Substitutions in a minibinder against a Bacteroidota acyltransferase

The target is an acyltransferase from Bacteroidota.

Target sequence: MSRFTSIINKLRIKKQDYSVRYYSALTYLFARIYGIKLGKNVMFFKFTTFFMQEGSRIEIGDNVQFRSGVVTNLFGLNHRCVISTHRPGAHIKIGKGSGMSGSTIGCATSIELGENVMVGANTVITDFDWHSMDPYDRNGGEILSRPVKIEDRVWIGANCLVLKGVTIGENTVVGAGSVVSSSLPANMICAGNPCKPIKPLKTTYGA

Starting binder sequence: MLSREEALRIARRVILEEFPFIVRGDPERLERELRVERVISEFPDLYIVVVRFDGRRYHFGFHRDPEGELSLAQAAFPSR

The predicted pose of the binder on its target:
């Protein structure tokens, strides 16, 4: 390895460190002004947009990572991460060690991600219908919401949709491109539209 | 540096594009009645623009990229 290559790599690492520190500092400032609870060592690769309704709560645990730049995830991102609350009393909680890449959370009641949850690129998690199901009253009718819970160590693949009222059991893997409209058991590989359990997850722990 | 005129223009655009529910189907009212209450520039590239419309205050965090383009980074909607 040439001395020039080593110097260039050190400069790239330093530039990346400053970039993450820069976006994180700005995001911590916004969070402090508007009361978003950020844990320690939350890292923002480019901006994550927080849209916060008054009277709602957003809580992010320690060591959570948000990857929002087009080149911050080699899978490819269509947009930055967006974390939004849409009603007073809405609560988003993301447990420690979890991560998102260009993903959206839209919350009207409650969305909870456990610890070490991975949310793949361009995935949407939402707990409400956004509009009324009544075709004659789309904007004024009852808009249904039901809590969503993603338990510990779940991995949701890229381009998934997780809908209201869903609980995804711990350790489960959701295949890319899935539509999760019903709760999924723990320790499974699941996929499809509608998303269904396919087979048990093999782990080295249970060998 | 973000002028009051620039702040008004980008806030109007963002409301129409990202938060159209604020205007409730009357975008011309937005043009007449949207007011910039304050521009907060604590960092060189981040601007918090506080606007008032229809008796409510909206807070937008804008980021200016190296090419000089402003984009929405953050939003908060206090009730007053």
């Amino acid at each position: 390895m040439s001395r020039f290559t080593s110097i260039i790599n050190k400069l790239r690492i330093k530039k990346q460190d400053y970039s993450v520190r820069y976006y994180s500092a700005l995001t911590y400032l916004f969070a402090r002004i508007y009361g978003i609870k950020l844990g320690k060592n939350v890292m923002f690769f480019k901006f994550t947009t927080f849209f916060m309704q008054e009277g709602s709560r957003i809580e992010i645990g320690d060591n959570v990572q948000f990857r929002s730049g087009v080149v911050t995830n080699l899978f490819g991102l269509n947009h930055r991460c967006v974390i939004s609350t849409h009603r007073p009393g809405a609560h988003i909680k993301i447990g420690k060690g979890s991560g998102m890449s260009g993903s959206t959370i839209g919350c009207a009641t409650s969305i909870e991600l456990g610890e070490n949850v991975m949310v793949g690129a361009n995935t949407v998690i939402t707990d409400f219908d956004w509009h009324s199901m009544d075709p004659y009253d789309r904007n004024g009718g009852e808009i249904l919401s039901r809590p969503v819970k993603i338990e510990d160590r779940v991995w949701i693949g890229a381009n998934c949709l997780v809908l209201k009222g869903v609980t995804i059991g711990e350790n489960t893997v959701v295949g890319a491109g899935s539509v999760v409209s019903s709760s999924l058991p723990a320790n499974m590989i699941c996929a499809g539209n509608p998303c269904k359990p396919i087979k048990p997850l093999k782990t080295t722990y249970g060998a | 540096m973000l002028s009051r005129e620039e702040a008004l223009r980008i806030a109007r655009r963002v409301i129409l594009e990202e938060f159209p529910f604020i205007v409730r189907g009357d975008p011309e009212r937005l043009e007449r009645e949207l007011r910039v209450e304050r521009v907060i520039s604590e960092f060189p590239d981040l601007y918090i623009v506080v606007v008032r419309f229809d008796g409510r205050r909206y807070h937008f965090g804008f980021h200016r990229d190296p090419e000089g383009e402003l984009s929405l980074a953050q939003a908060a909607f206090p009730s007053r």

All structures here are computed, and every effect on binding is a prediction rather than a measurement.

1. With F19L, L46I, I48V and F77L, the binder may well hold the target less avidly. In the starting design, binder F19 and F77 rest against target F51, binder L46 meets target L26, and binder I48 grazes target I33 and Y34. The candidate cannot be placed reliably on the target. Removing both aromatic partners of target F51 is a plausible cause, but the four substitutions cannot be judged separately. The starting design remains the current lead.

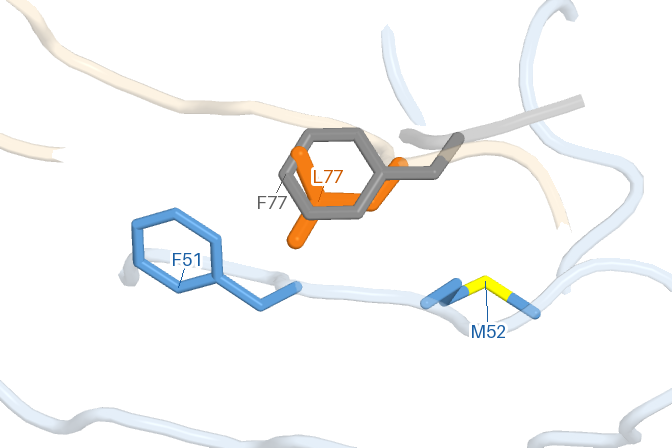
Binder substitution F77L beside target F51 and M52, with the old side chain in gray, the new one in orange and target residues in blue. Only one of the repeated predictions is pictured each time, with dashes for its possible hydrogen bonds; some don't hold up in repeat predictions, and the text doesn't count them.

2. Checked in silico, Q74V looks neutral. Binder Q74, in the fourth strand, lies against target F30 and hydrogen-bonds to the backbone of target T48 and F50. Valine keeps the F30 contact but has no amide to make those bonds. Binder F21 also leaves target F51, and binder D45 loses its hydrogen bond to target Y22. The glutamine's polar contacts thus appear to add little overall in this setting. The current lead stands.

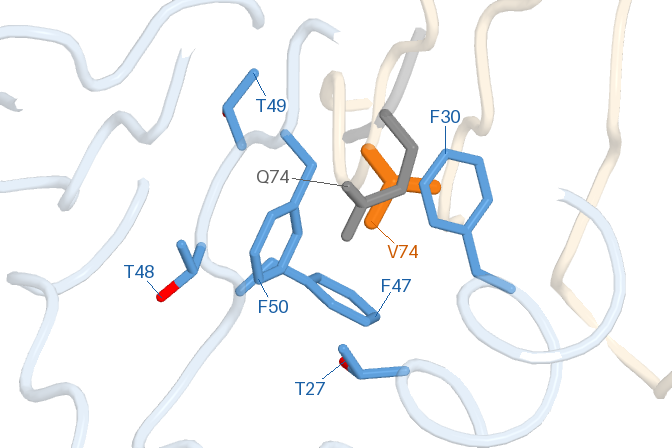
Binder substitution Q74V beside target F30, T48 and F50.

3. In the variant combining V23S, H59V, Q74P and S79V, the predicted interaction is weakened. In the current lead, binder V23 has no consistent target partner, whereas binder H59 and S79 touch and hydrogen-bond to target Y34 and E54, respectively. Valine side chains cannot form such bonds, and proline at position 74 could distort the strand that pairs with the target. No dependable binding arrangement emerges to distinguish these explanations, and the substitutions are dropped.

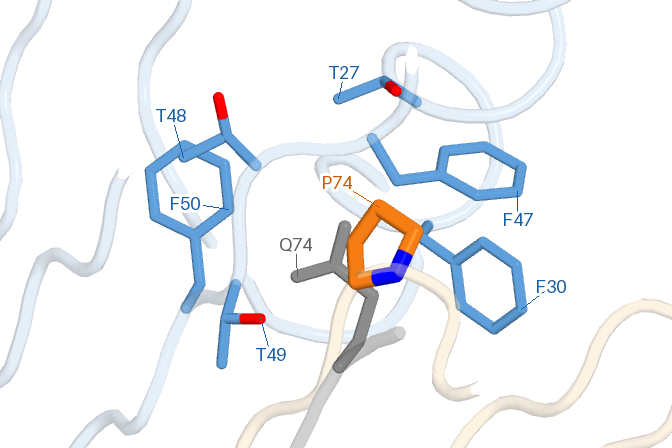
Binder substitution Q74P beside target F30, T48 and F50.

4. The I48M variant seems, in the model, to bind about as strongly as the current lead. Binder I48, in the second strand, only brushes target I33 and Y34, while the longer methionine settles against L29, F30 and I33 on the target helix. However, the binder shifts: its F43 moves from target L29 to A25, its L46 gains target Y22 and F47, and its A75 loses a backbone hydrogen bond to target M52. The gains and losses may cancel, and isoleucine is retained.

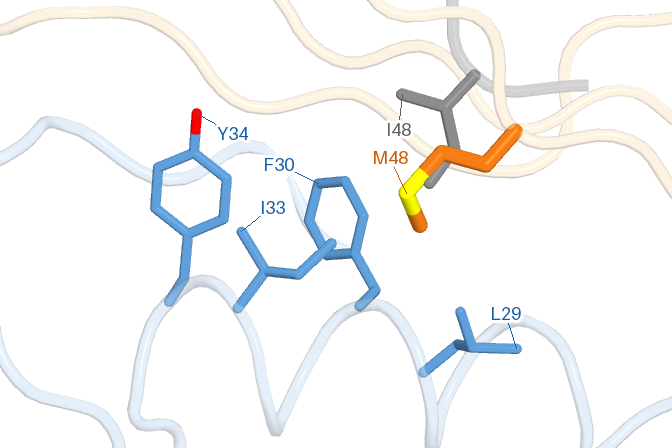
Binder substitution I48M beside target L29, F30, I33 and Y34.

5. The binder bearing F43R, L46M, A73V and A76R is predicted to engage the target far more tightly than the current lead does. Binder loop position 43 trades target L29 for L26, while position 46 trades target L26 for L29 and F30, a hydrophobic surface suited to flexible methionine. Binder position 73 keeps target F47, and its backbone bonds to target F50 instead of T49. Binder R76 only skims target I33, Y34, M52 and E54, where alanine lay against Y34. Elsewhere, binder G61 and Q74 gain contact with target Y34, and binder L72 meets target F51 as binder F21 leaves it. The gain belongs to the four substitutions jointly, and all are carried into the new lead.

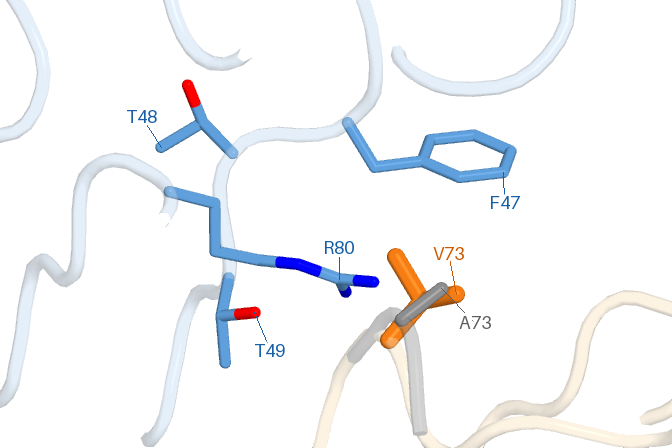
Binder substitution A73V beside target F47, T48, T49 and R80.

6. The reversion V73A gives a worse predicted binder. Valine lies against target F47 and pairs its backbone with target F50. Alanine touches target F30 and F47 and bonds to T49, while binder R76 gains contact with target M52. Since alanine does not lack partners, the advantage of valine may lie in its branched shape and preference for strands. V73 is kept.

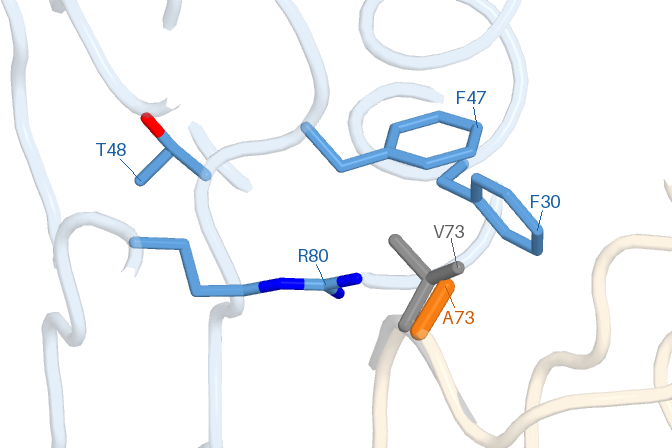
Binder substitution V73A beside target F30, F47, T48 and R80.

7. With the reversion R76A, the binder is expected to hold the target less avidly. Binder R76 reaches lightly from the fourth strand to target I33, Y34, M52 and E54, whereas alanine retains only a glancing contact with M52. The arginine's length, or its positive charge near target E54, may help, although no salt bridge is seen and such faint contacts do not fully explain the result. R76 stays.

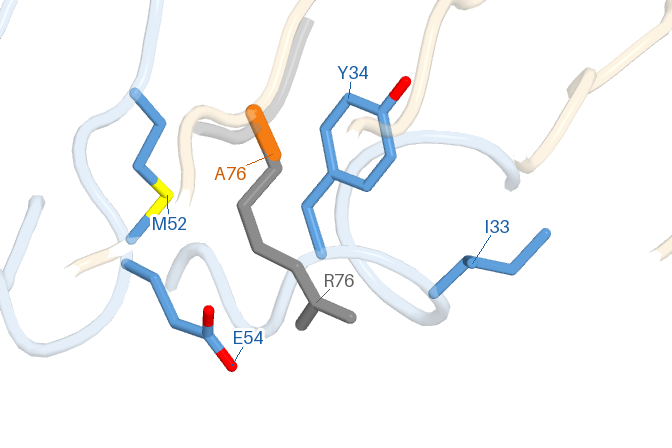
Binder substitution R76A beside target I33, Y34, M52 and E54.

8. Checked in silico, the combination of R43A, L72Q, Q74G and F77S looks like a severe downgrade. In the current lead, binder R43 meets target L26, binder L72 and F77 both touch target F51, and binder Q74 sits among target F30, Y34 and F50. The candidate yields no trustworthy placement. Smaller or more polar side chains probably strip away much of this packing, and glycine may loosen the strand, but no single substitution can be blamed. None is kept.

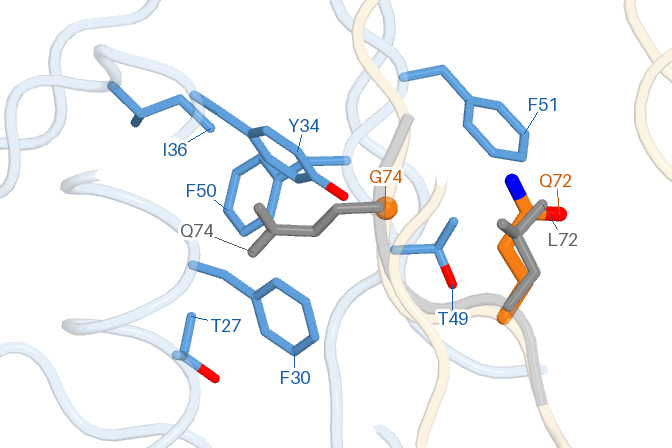
Binder substitutions Q74G and L72Q beside target F30, Y34, F50 and F51.

9. In the F77Y variant, the predicted strength of the interaction is preserved. Tyrosine keeps the ring contact with target F51 and the backbone pairing with target M52 and E54. It adds packing against target M52 and Q53, along with hydrogen bonds to Q53 and the backbone of target T85. Binder E18, F60 and S79 also gain contacts. These additions bring no evident benefit, which suggests that the features shared by both aromatic residues matter most. F77 is retained.

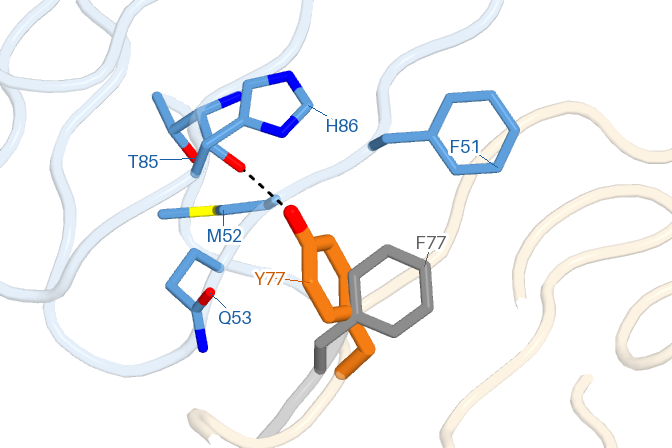
Binder substitution F77Y beside target F51, M52, Q53 and T85.

10. The L72F variant seems, by computation, to bind more strongly than the current lead. Both residues hydrogen-bond to target R80 through their backbone in the fourth strand, but phenylalanine gives up the leucine's contact with target F51. Meanwhile, binder R43 gains target L29 and binder R76 gains target M52. The local contacts do not explain the improvement, which may reflect subtly better seating elsewhere. This candidate becomes the current lead.

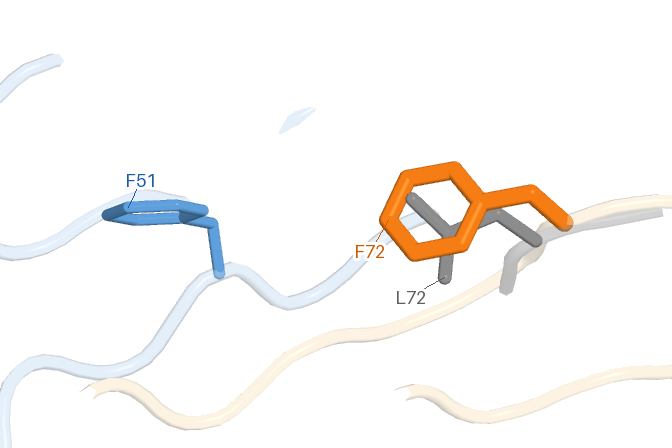
Binder substitution L72F beside target F51.

11. The binder bearing H63S is predicted to engage the target far less tightly than the current lead does. Binder H63, in the third strand, hydrogen-bonds to target Y22 and leans on target F47. Serine still touches F47 but loses the bond, and binder D45 no longer packs against target Y22. The histidine ring probably supplies a polar group at a distance that serine cannot reach. H63 is kept.

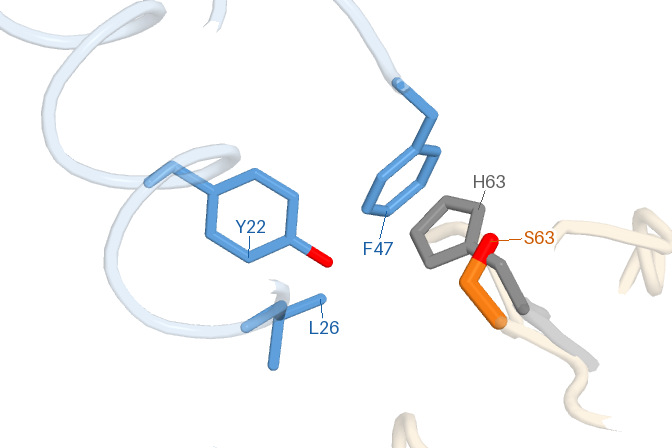
Binder substitution H63S beside target Y22, L26 and F47.

12. E42M gives a much worse predicted binder. Binder E42, in a loop, forms a salt bridge with R32 on the target helix. With uncharged methionine that pairing is impossible, and no reliable complex is obtained. The charge pair may help position the binder beside a largely hydrophobic stretch of helix. E42 stays.

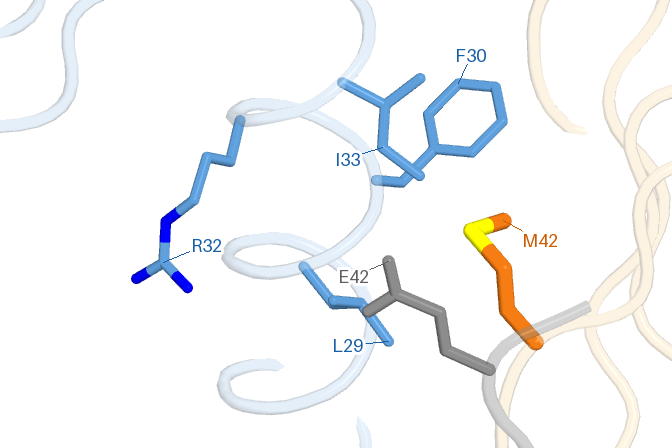
Binder substitution E42M beside target L29, F30, R32 and I33.

13. With Q74N, the model suggests that the binder may well hold the target far more avidly. Asparagine keeps the glutamine's packing among target F30, Y34 and F50, and adds hydrogen bonds to Y34 from both backbone and side chain, although binder V73 loses a contact with target F30. Shortening the side chain by one methylene appears to place the amide where it can bond to the tyrosine without leaving the aromatic pocket. The substitution joins the current lead.

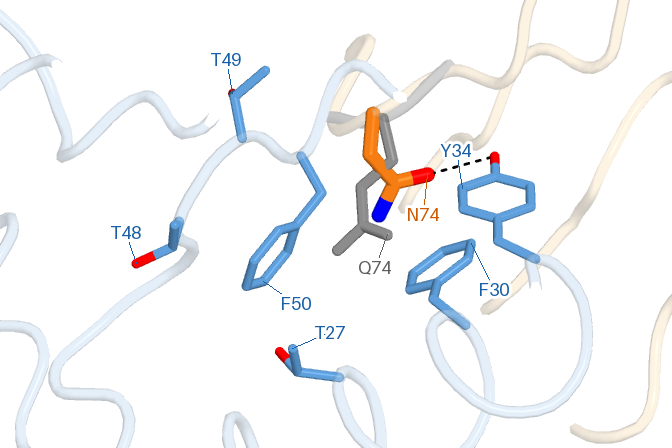
Binder substitution Q74N beside target F30, Y34 and F50.

14. Checked in silico, A75L appears to leave binding about the same. Alanine and leucine both pair their backbone with target F50 and M52 and touch target F51. Binder H59 gains contacts with target Y34, and binder F77 with target M52, without a clear effect. Position 75 probably contributes mainly through its backbone, and alanine is retained.

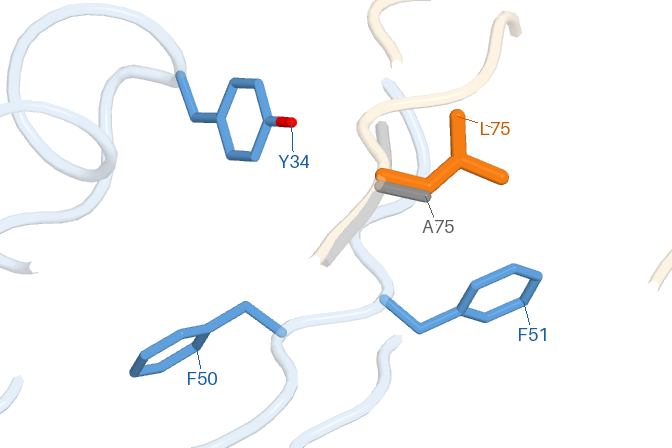
Binder substitution A75L beside target Y34, F50 and F51.

15. In the V73M variant, the predicted interaction is weakened. In the current lead, binder V73 touches target F47, and its backbone now bonds to target T49. Methionine keeps both contacts and also reaches target R80, so the contacts alone do not account for the loss. Because smaller alanine and longer methionine both fare worse, a compact, β-branched residue may best support this strand. V73 is kept.

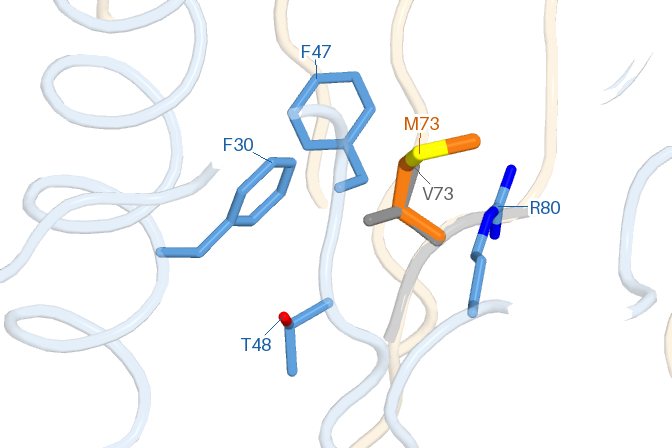
Binder substitution V73M beside target F30, F47, T48 and R80.

The best design overall is candidate 13, which differs from the start by F43R, L46M, L72F, A73V, Q74N and A76R. It is predicted to bind far better than the starting design, and its interface is modelled with confidence.

Final binder sequence: MLSREEALRIARRVILEEFPFIVRGDPERLERELRVERVISERPDMYIVVVRFDGRRYHFGFHRDPEGELSFVNARFPSR

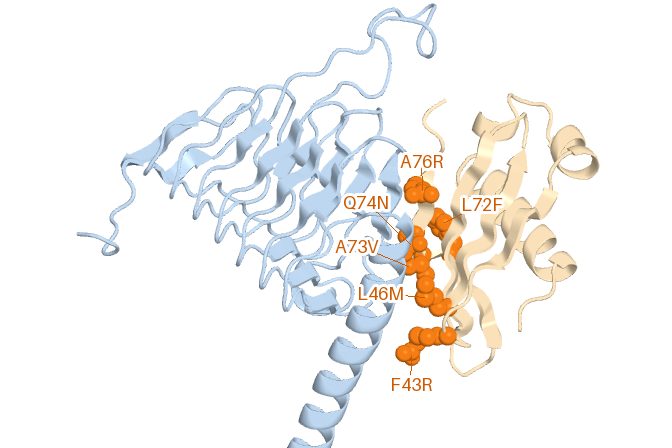
The whole final complex, with the target in pale blue, the binder in pale orange and the side chains that differ from the start as orange spheres.

The predictions favor a binder whose fourth strand pairs with the target strand, with the backbone of binder A75 and F77 bonding to target F50, M52 and E54. Along that binder strand they prefer phenylalanine over leucine at 72, valine at 73 against target F47, the short amide of asparagine at 74 beside target Y34, and arginine over alanine at 76. Position 75 accepts alanine or leucine, and position 77 accepts phenylalanine or tyrosine against target F51.

Along the target helix, they favor packing by binder R43, M46 and I48 over target L26, L29, F30 and I33, although the benefits of R43 and M46 are never isolated. Two polar contacts flank this patch: an acidic side chain at binder 42 for target R32, and a histidine at binder 63 for target Y22. The predictions argue against removing either one, against alanine or methionine at 73, and, less certainly because the substitutions come in groups, against proline or glycine at 74 and loss of the ring at 77. Extra contacts alone do not reliably improve predicted binding.